User: How can a small protein grip a surface that mixes oily side chains, charged groups and exposed backbone? My target is a Megavirus protein annotated as a phage protein.

Target: MSLIKKLTPAQKKIFDDFENTTQEQLNAMSPIEYRCWADKYREFHDQHFPNSCICLPRQRSAEEILQRKSEDREFHKFHFQRAVEMALHDALASDSCFTIEDFMKKFNTRLNENL

Starting minibinder: MEEEILLTAEEFLEALREIKRKRKSGEEMSPLEQRAAELAEELEDLLDEFGGGDLEEPMEVFRNLLEVLAGIIRERREARQ

A model of the two together, with the target as the first chain:
Amino acid sequence: MSLIKKLTPAQKKIFDDFENTTQEQLNAMSPIEYRCWADKYREFHDQHFPNSCICLPRQRSAEEILQRKSEDREFHKFHFQRAVEMALHDALASDSCFTIEDFMKKFNTRLNENL
Amino acid sequence: MEEEILLTAEEFLEALREIKRKRKSGEEMSPLEQRAAELAEELEDLLDEFGGGDLEEPMEVFRNLLEVLAGIIRERREARQ
């Protein structure tokens, strides 16, 4: 969309400040601070992008944060292990020799495909 | 640095199986085998603690592990000659 491009430099900075707010920063806000932040972002959105809907990021509980971290660790561990297995399978299937550099390149390719 | 060593997946898997067998049986491991076992444990720990950020540290440990395994494979090839 070209509507973002139509923002003035000052408006672009305000938009970027909203968009660059991290989940950690959101979770550190009090409920009142979050509501104020969300209201200001919604007002900015409604003023400059009136024909689109906005879905604001939510605060997350300590339990949700811990659960997501656990899920992310299991996902990345599984992903890493799968990439090793796929790179080895490719080497076994081709019945080829390889250097460590060649293997690492294939491993990186497989790893990035699954992340 | 010496010339690149050409490796096979079978050689990697066999070296890993032998290290695992020695750990389970209590048989003495060579210095390179001990180093490989330590790197494998470090990699597992890093992956268990990794929370979705940069994979740079696990990747570096994994590369070091592969280099040690290549050294083990080189030693085994020389012993067969």
């Amino acid at each position: 969309m070209s509507l973002i491009k139509k923002l003035t430099p000052a408006q672009k900075k305000i938009f970027d400040d909203f968009e660059n707010t991290t989940q950690e920063q959101l979770n550190a806000m009090s409920p009142i601070e979050y509501r104020c932040w969300a209201d200001k972002y919604r007002e900015f959105h409604d003023q400059h992008f009136p024909n689109s809907c906005i879905c604001l990021p939510r605060q997350r509980s300590a339990e949700e944060i811990l659960q997501r971290k656990s899920e992310d660790r299991e996902f990345h561990k599984f992903h890493f292990q799968r990439a090793v297995e796929m790179a080895l399978h490719d080497a076994l299937a081709s019945d080829s020799c390889f250097t460590i550099e060649d293997f690492m390149k294939k491993f990186n390719t497989r790893l990035n495909e699954n992340l | 640095m010496e010339e690149e060593i050409l490796l096979t997946a079978e050689e990697f898997l066999e070296a890993l199986r032998e290290i695992k067998r020695k750990r389970k049986s209590g048989e003495e491991m060579s210095p390179l085998e001990q180093r490989a076992a330590e790197l494998a444990e470090e990699l597992e720990d890093l992956l268990d603690e990794f929370g979705g950020g940069d994979l740079e540290e696990p990747m570096e440990v994994f590369r070091n592990l592969l280099e040690v395994l290549a050294g083990i494979i080189r030693e085994r090839r020389e012993a067969r000659q």

Advisor: It has to bury nonpolar surface while giving polar groups partners or access to water. These binders have not been made or assayed, so every structure and outcome is a prediction.

User: Which binds more strongly, the starting binder or a variant with valine in place of Leu7 and leucine in place of Phe12?

Advisor: Both original residues touch target Phe98. The variant is predicted to be stronger and becomes the parent sequence. Both contacts persist, as does position 7's backbone hydrogen bond to Phe98. Smaller side chains may fit better there, though neither substitution is isolated.

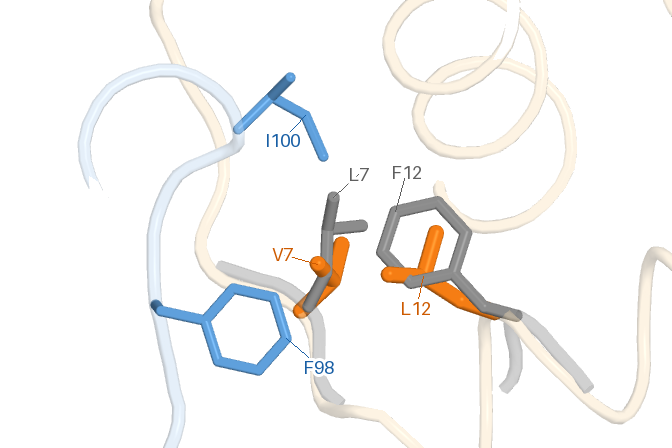
Valine in place of Leu7 and leucine in place of Phe12, with old side chains gray, new ones orange, and target Phe98 and Ile100 blue. Each close-up shows one of several predicted models, with close polar atoms joined by dashes; the text counts only contacts that most of the models share.

User: Does glutamine in place of Pro58 improve complementarity?

Advisor: Pro58 rests against target Phe80. Yes, predicted binding improves, and this becomes the parent sequence. Glutamine keeps that contact and hydrogen-bonds to target His76, which proline's side chain cannot do. Removing proline may also steady the binder's third helix.

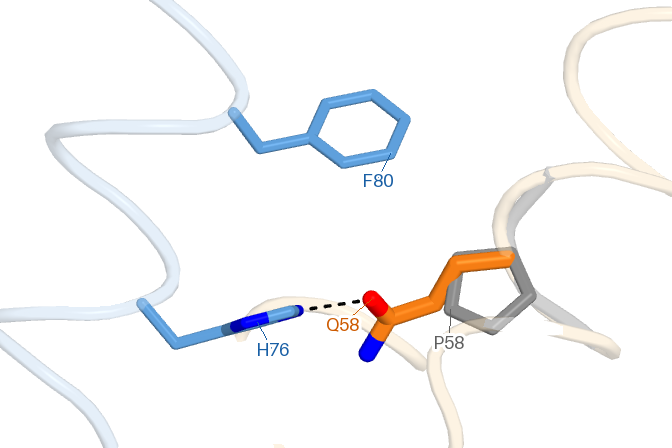
Glutamine in place of Pro58, beside target His76 and Phe80.

User: Can I order valine in place of Glu10, threonine in place of Met59 and tryptophan in place of Ala70 without losing binding?

Advisor: Glu10 grazes target Leu92, Met59 meets target Met104, Phe107 and Asn108, and Ala70 touches target Ile100. Yes, binding is expected to hold steady, and the parent sequence stays. Tryptophan adds target Phe98 and Thr99, perhaps offsetting threonine's poorer reach.

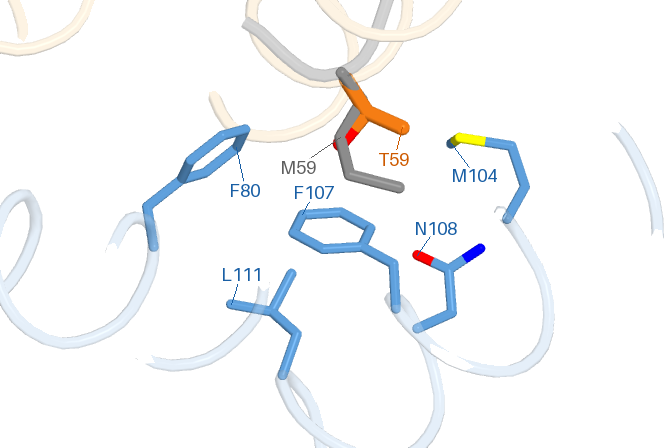
Threonine in place of Met59, near target Met104, Phe107 and Asn108.

User: True or false: phenylalanine in place of Leu13 plus leucine in place of Met59 leaves binding about equal.

Advisor: Leu13 touches target Leu92, and Met59 spans target Met104, Phe107 and Asn108. False; predicted binding is worse, so both are dropped. Phenylalanine adds target Leu88, while leucine retains only Phe107. Crowding at 13 or lost packing at 59 could be responsible.

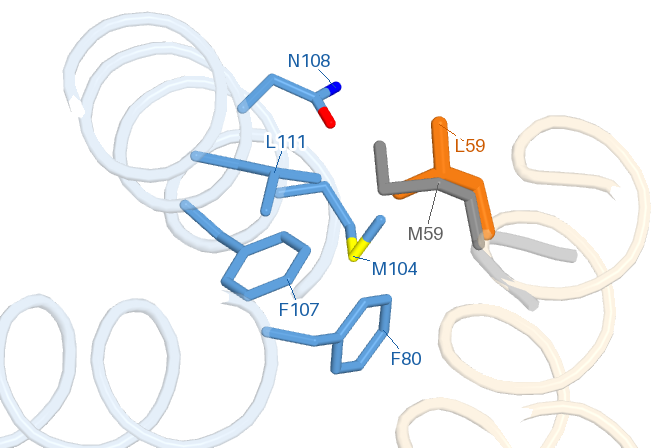
Leucine in place of Met59, near target Met104, Phe107 and Asn108.

User: Would a variant with leucine in place of Ile5 outcompete the parent sequence?

Advisor: Ile5, in a loop, only skims target Phe98, Thr99 and Ile100. Plausibly not; they are modelled as evenly matched, and isoleucine stays. Leucine is similarly peripheral, so its different branching probably matters little.

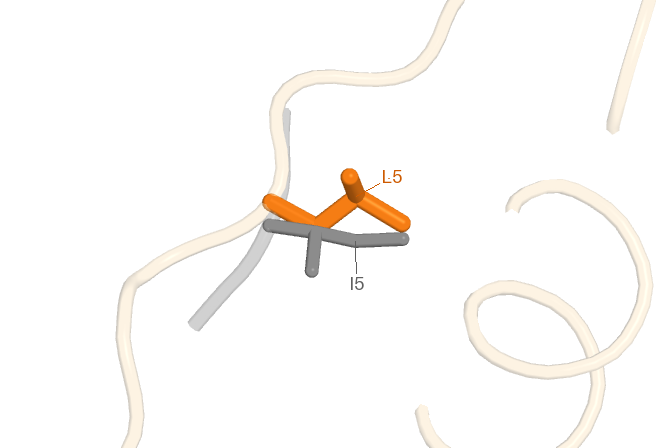
Leucine in place of Ile5, with no target residue close enough to draw.

User: Does methionine in place of Leu66 undermine the interface?

Advisor: Leu66 lies against target Ile100, Phe103 and Met104. No, predicted binding keeps pace, though leucine stays. Methionine retains Ile100 and Phe103, suggesting a flexible nonpolar chain can do much the same job.

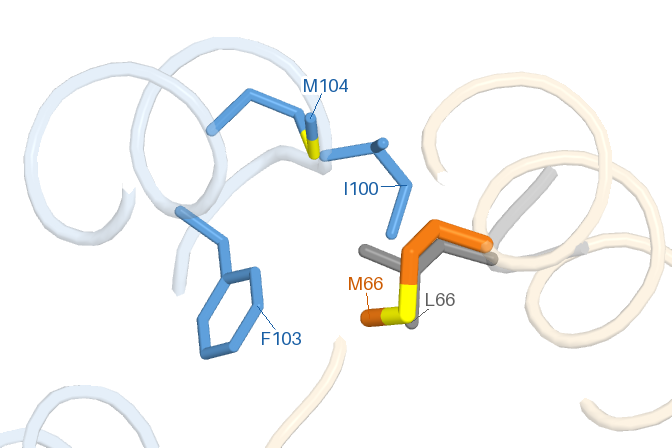
Methionine in place of Leu66, beside target Ile100, Phe103 and Met104.

User: Rank glycine in place of Ala9 against the parent sequence.

Advisor: Ala9, in the first helix, touches target Ala91, Leu92 and Phe98. The predictions look equivalent, so the parent sequence stands. Glycine hardly reaches those residues, implying that alanine's methyl group contributes little.

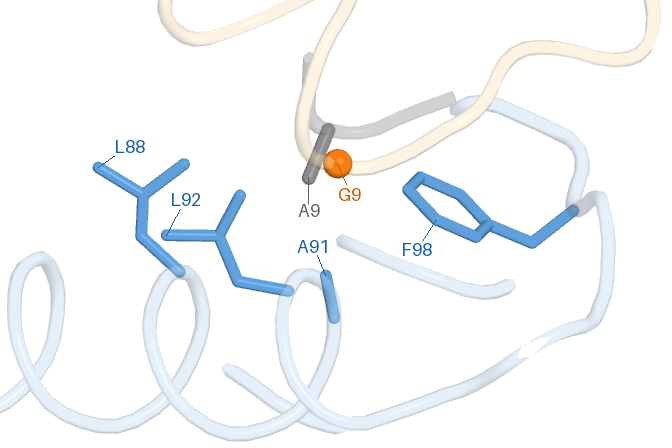
Glycine in place of Ala9, near target Ala91, Leu92 and Phe98.

User: Does tyrosine in place of Glu4 improve complementarity?

Advisor: Glu4 touches target Thr99 and sits near the like-charged target Glu101. No, computed binding is unchanged, and glutamate stays. Tyrosine keeps the contact and removes the repulsion, which may be weak in a water-exposed loop.

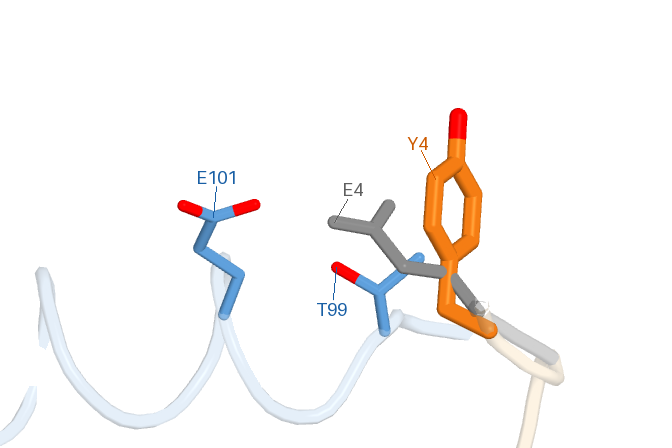
Tyrosine in place of Glu4, near target Thr99 and Glu101.

User: Can I safely order glutamine in place of Glu49, isoleucine in place of Phe62 and tryptophan in place of Leu66?

Advisor: Glu49 grazes target Arg73. Phe62 contacts target Phe80, Val84, Phe103, Met104 and Phe107, and Leu66 meets target Ile100, Phe103 and Met104. No, binding is predicted to drop, so none is kept. Isoleucine loses Val84 and Phe103, and tryptophan loses Met104. Together they may fit this hydrophobic patch poorly.

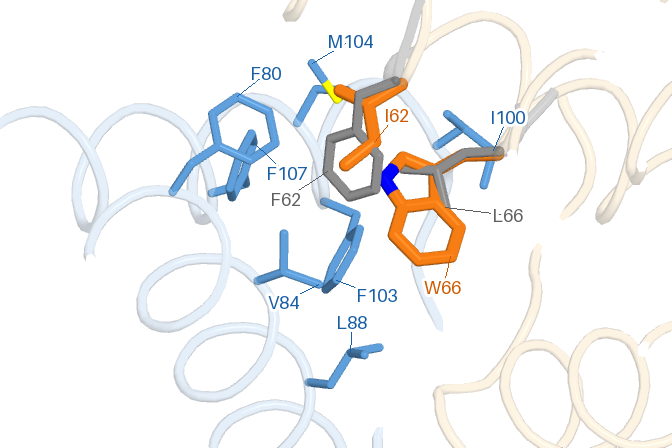
Isoleucine in place of Phe62 and tryptophan in place of Leu66, near target Val84, Phe103 and Met104.

User: True or false: a variant with leucine in place of Asp48 binds about as well as the parent sequence.

Advisor: Asp48, in the second helix, forms salt bridges with target Arg73 and Lys77. False; modelled binding is worse, and aspartate stays. Leucine touches Lys77 but cannot pair with either positive charge, which probably explains the loss.

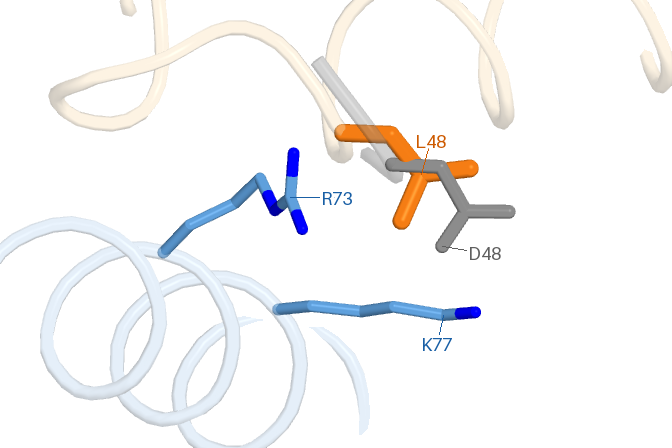
Leucine in place of Asp48, beside target Arg73 and Lys77.

User: Would valine in place of Thr8, isoleucine in place of Leu43 and glutamate in place of Met59 outcompete the parent sequence?

Advisor: Thr8 touches target Cys97, Leu43 target Phe80, and Met59 target Met104, Phe107 and Asn108. No, the variant is predicted to bind far worse and is discarded. Its placement is too uncertain to assign contacts. A carboxylate beside nonpolar residues could be costly, but any of the substitutions might contribute.

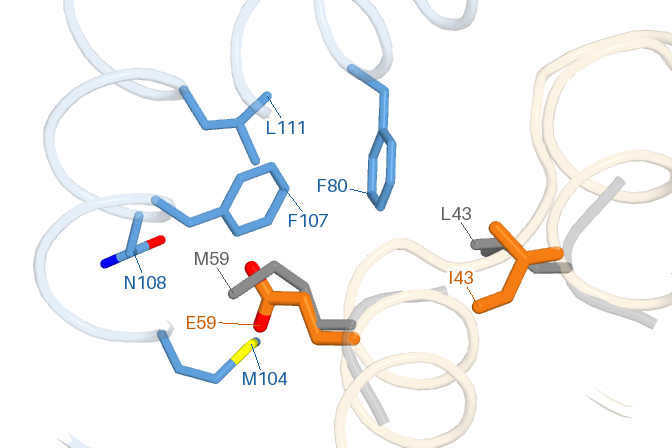
Glutamate in place of Met59 and isoleucine in place of Leu43, overlaid on the parent sequence's pose near target Phe80 and Phe107.

User: Do glycine in place of Ala9, isoleucine in place of Gly52 and leucine in place of Phe62 undermine the interface?

Advisor: Ala9 touches target Ala91, Leu92 and Phe98, Gly52's backbone hydrogen-bonds to target His76, and Phe62 sits in the hydrophobic patch. No, predicted binding improves, making this the parent sequence. Glycine makes little contact, and isoleucine lies against His76. Leucine keeps the patch except target Phe103, which binder Leu12 now reaches. Glycine alone is neutral, so the gain plausibly involves position 52, 62 or both.

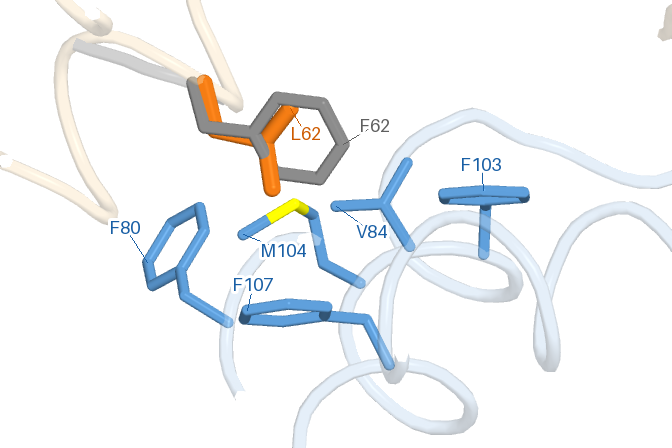
Leucine in place of Phe62, among target Phe80, Val84, Phe103, Met104 and Phe107.

User: Rank arginine in place of Glu10 plus lysine in place of Met59 against the parent sequence.

Advisor: Glu10 now rests on target Leu92, and Met59 on target Met104, Phe107 and Asn108. Neither design is predicted to be stronger, so the parent sequence stands. Arginine only brushes Leu92, while lysine hydrogen-bonds to Asn108, possibly compensating for lost packing.

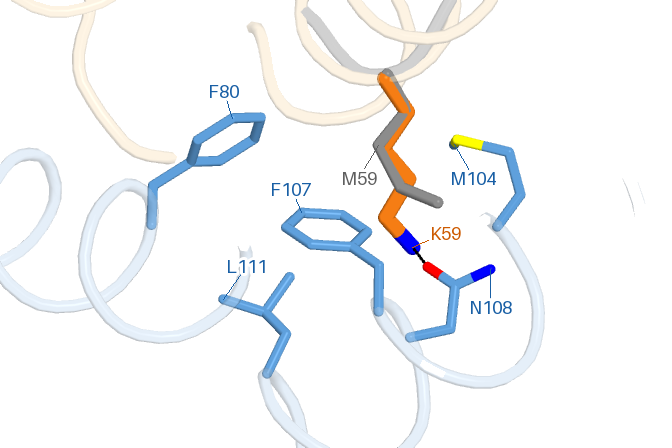
Lysine in place of Met59, near target Phe107 and Asn108.

User: Do isoleucine in place of Leu6, tryptophan in place of Leu13 and tyrosine in place of Glu49 improve complementarity?

Advisor: Leu6 lines target Cys97, Phe98 and Thr99, Leu13 now touches target Leu88, and Glu49 skims target Arg73. No, computed binding worsens, and none is kept. Isoleucine loses Thr99, tryptophan shifts to target Leu92, and tyrosine remains peripheral. Salt bridges to target Lys77 and Glu101 also disappear, perhaps because added bulk displaces the binder.

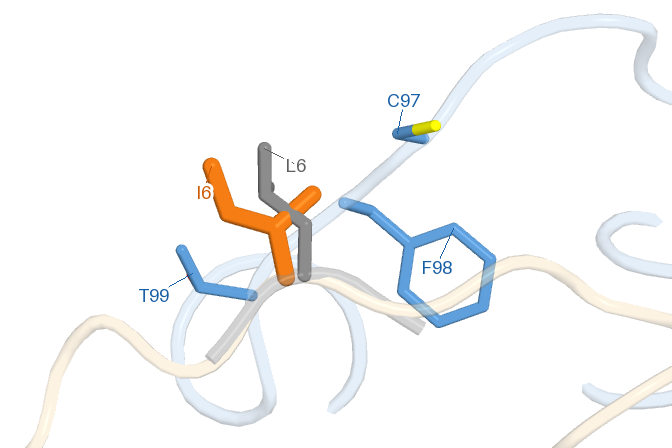
Isoleucine in place of Leu6, beside target Cys97, Phe98 and Thr99.

User: Can I order leucine in place of Val7, methionine in place of Leu13 and histidine in place of Leu55 without losing binding?

Advisor: Val7 holds target Phe98, Leu13 meets target Leu88, and Leu55 touches target Phe80 and Leu111. No, binding is expected to fall, so the parent sequence stays. Leucine preserves position 7's contacts and methionine adds target Leu92, but histidine only grazes target His76 and Leu111. Lost nonpolar packing at 55 is one plausible cause.

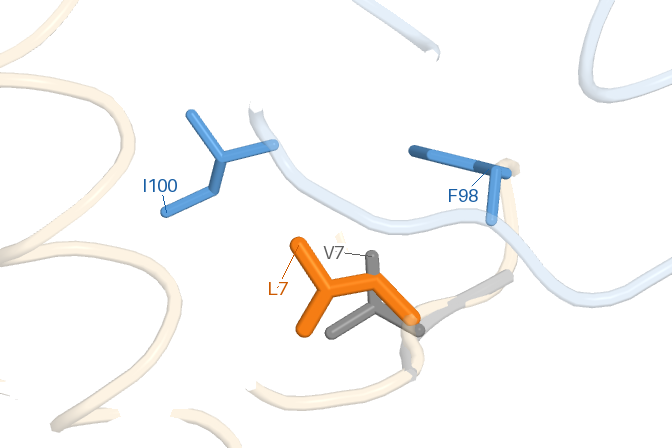
Leucine in place of Val7, near target Phe98 and Ile100.

User: True or false: valine in place of Glu67 leaves binding about equal.

Advisor: Glu67 touches target Ile100. True, the predictions are about equal, and glutamate stays. Valine scarcely reaches Ile100, suggesting that this contact matters little.

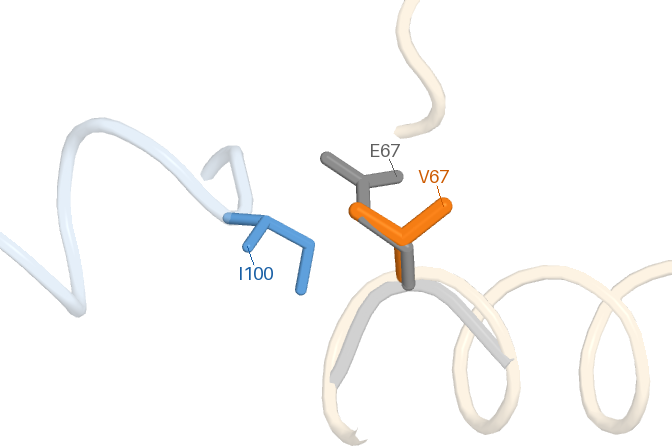
Valine in place of Glu67, near target Ile100.

User: Which design is best overall?

Advisor: The one carrying Val7, Gly9, Leu12, Ile52, Gln58 and Leu62, which is predicted to bind far better than the start.

Its sequence: MEEEILVTGEELLEALREIKRKRKSGEEMSPLEQRAAELAEELEDLLDEFGIGDLEEQMEVLRNLLEVLAGIIRERREARQ

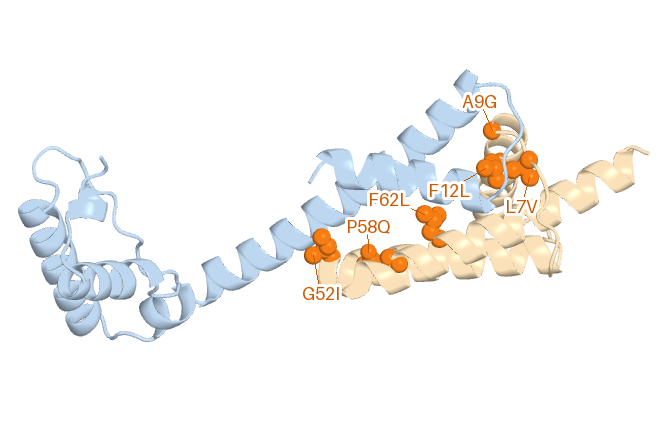
The final complex, with the target pale blue, the binder pale orange and changed side chains as orange spheres.

User: What does this target want from a binder?

Advisor: The predictions favor medium-sized nonpolar side chains at binder positions 43, 47, 55, 62 and 66, covering the target's helical surface around Phe80, Phe103 and Phe107. Binder Leu6, Val7 and Leu12 gather around target Phe98, secured by a backbone hydrogen bond. They also favor an acid at 48 facing target Arg73 and Lys77, and a hydrogen-bonding side chain at 58 for target His76, which binder Ile52 also touches.

Binder positions 4, 5, 9 and 67 look tolerant. The predictions argue against making 48 nonpolar. Less certainly, because these substitutions come in combinations, they discourage larger residues at 13, histidine at 55, glutamate at 59, and isoleucine at 62 alongside tryptophan at 66.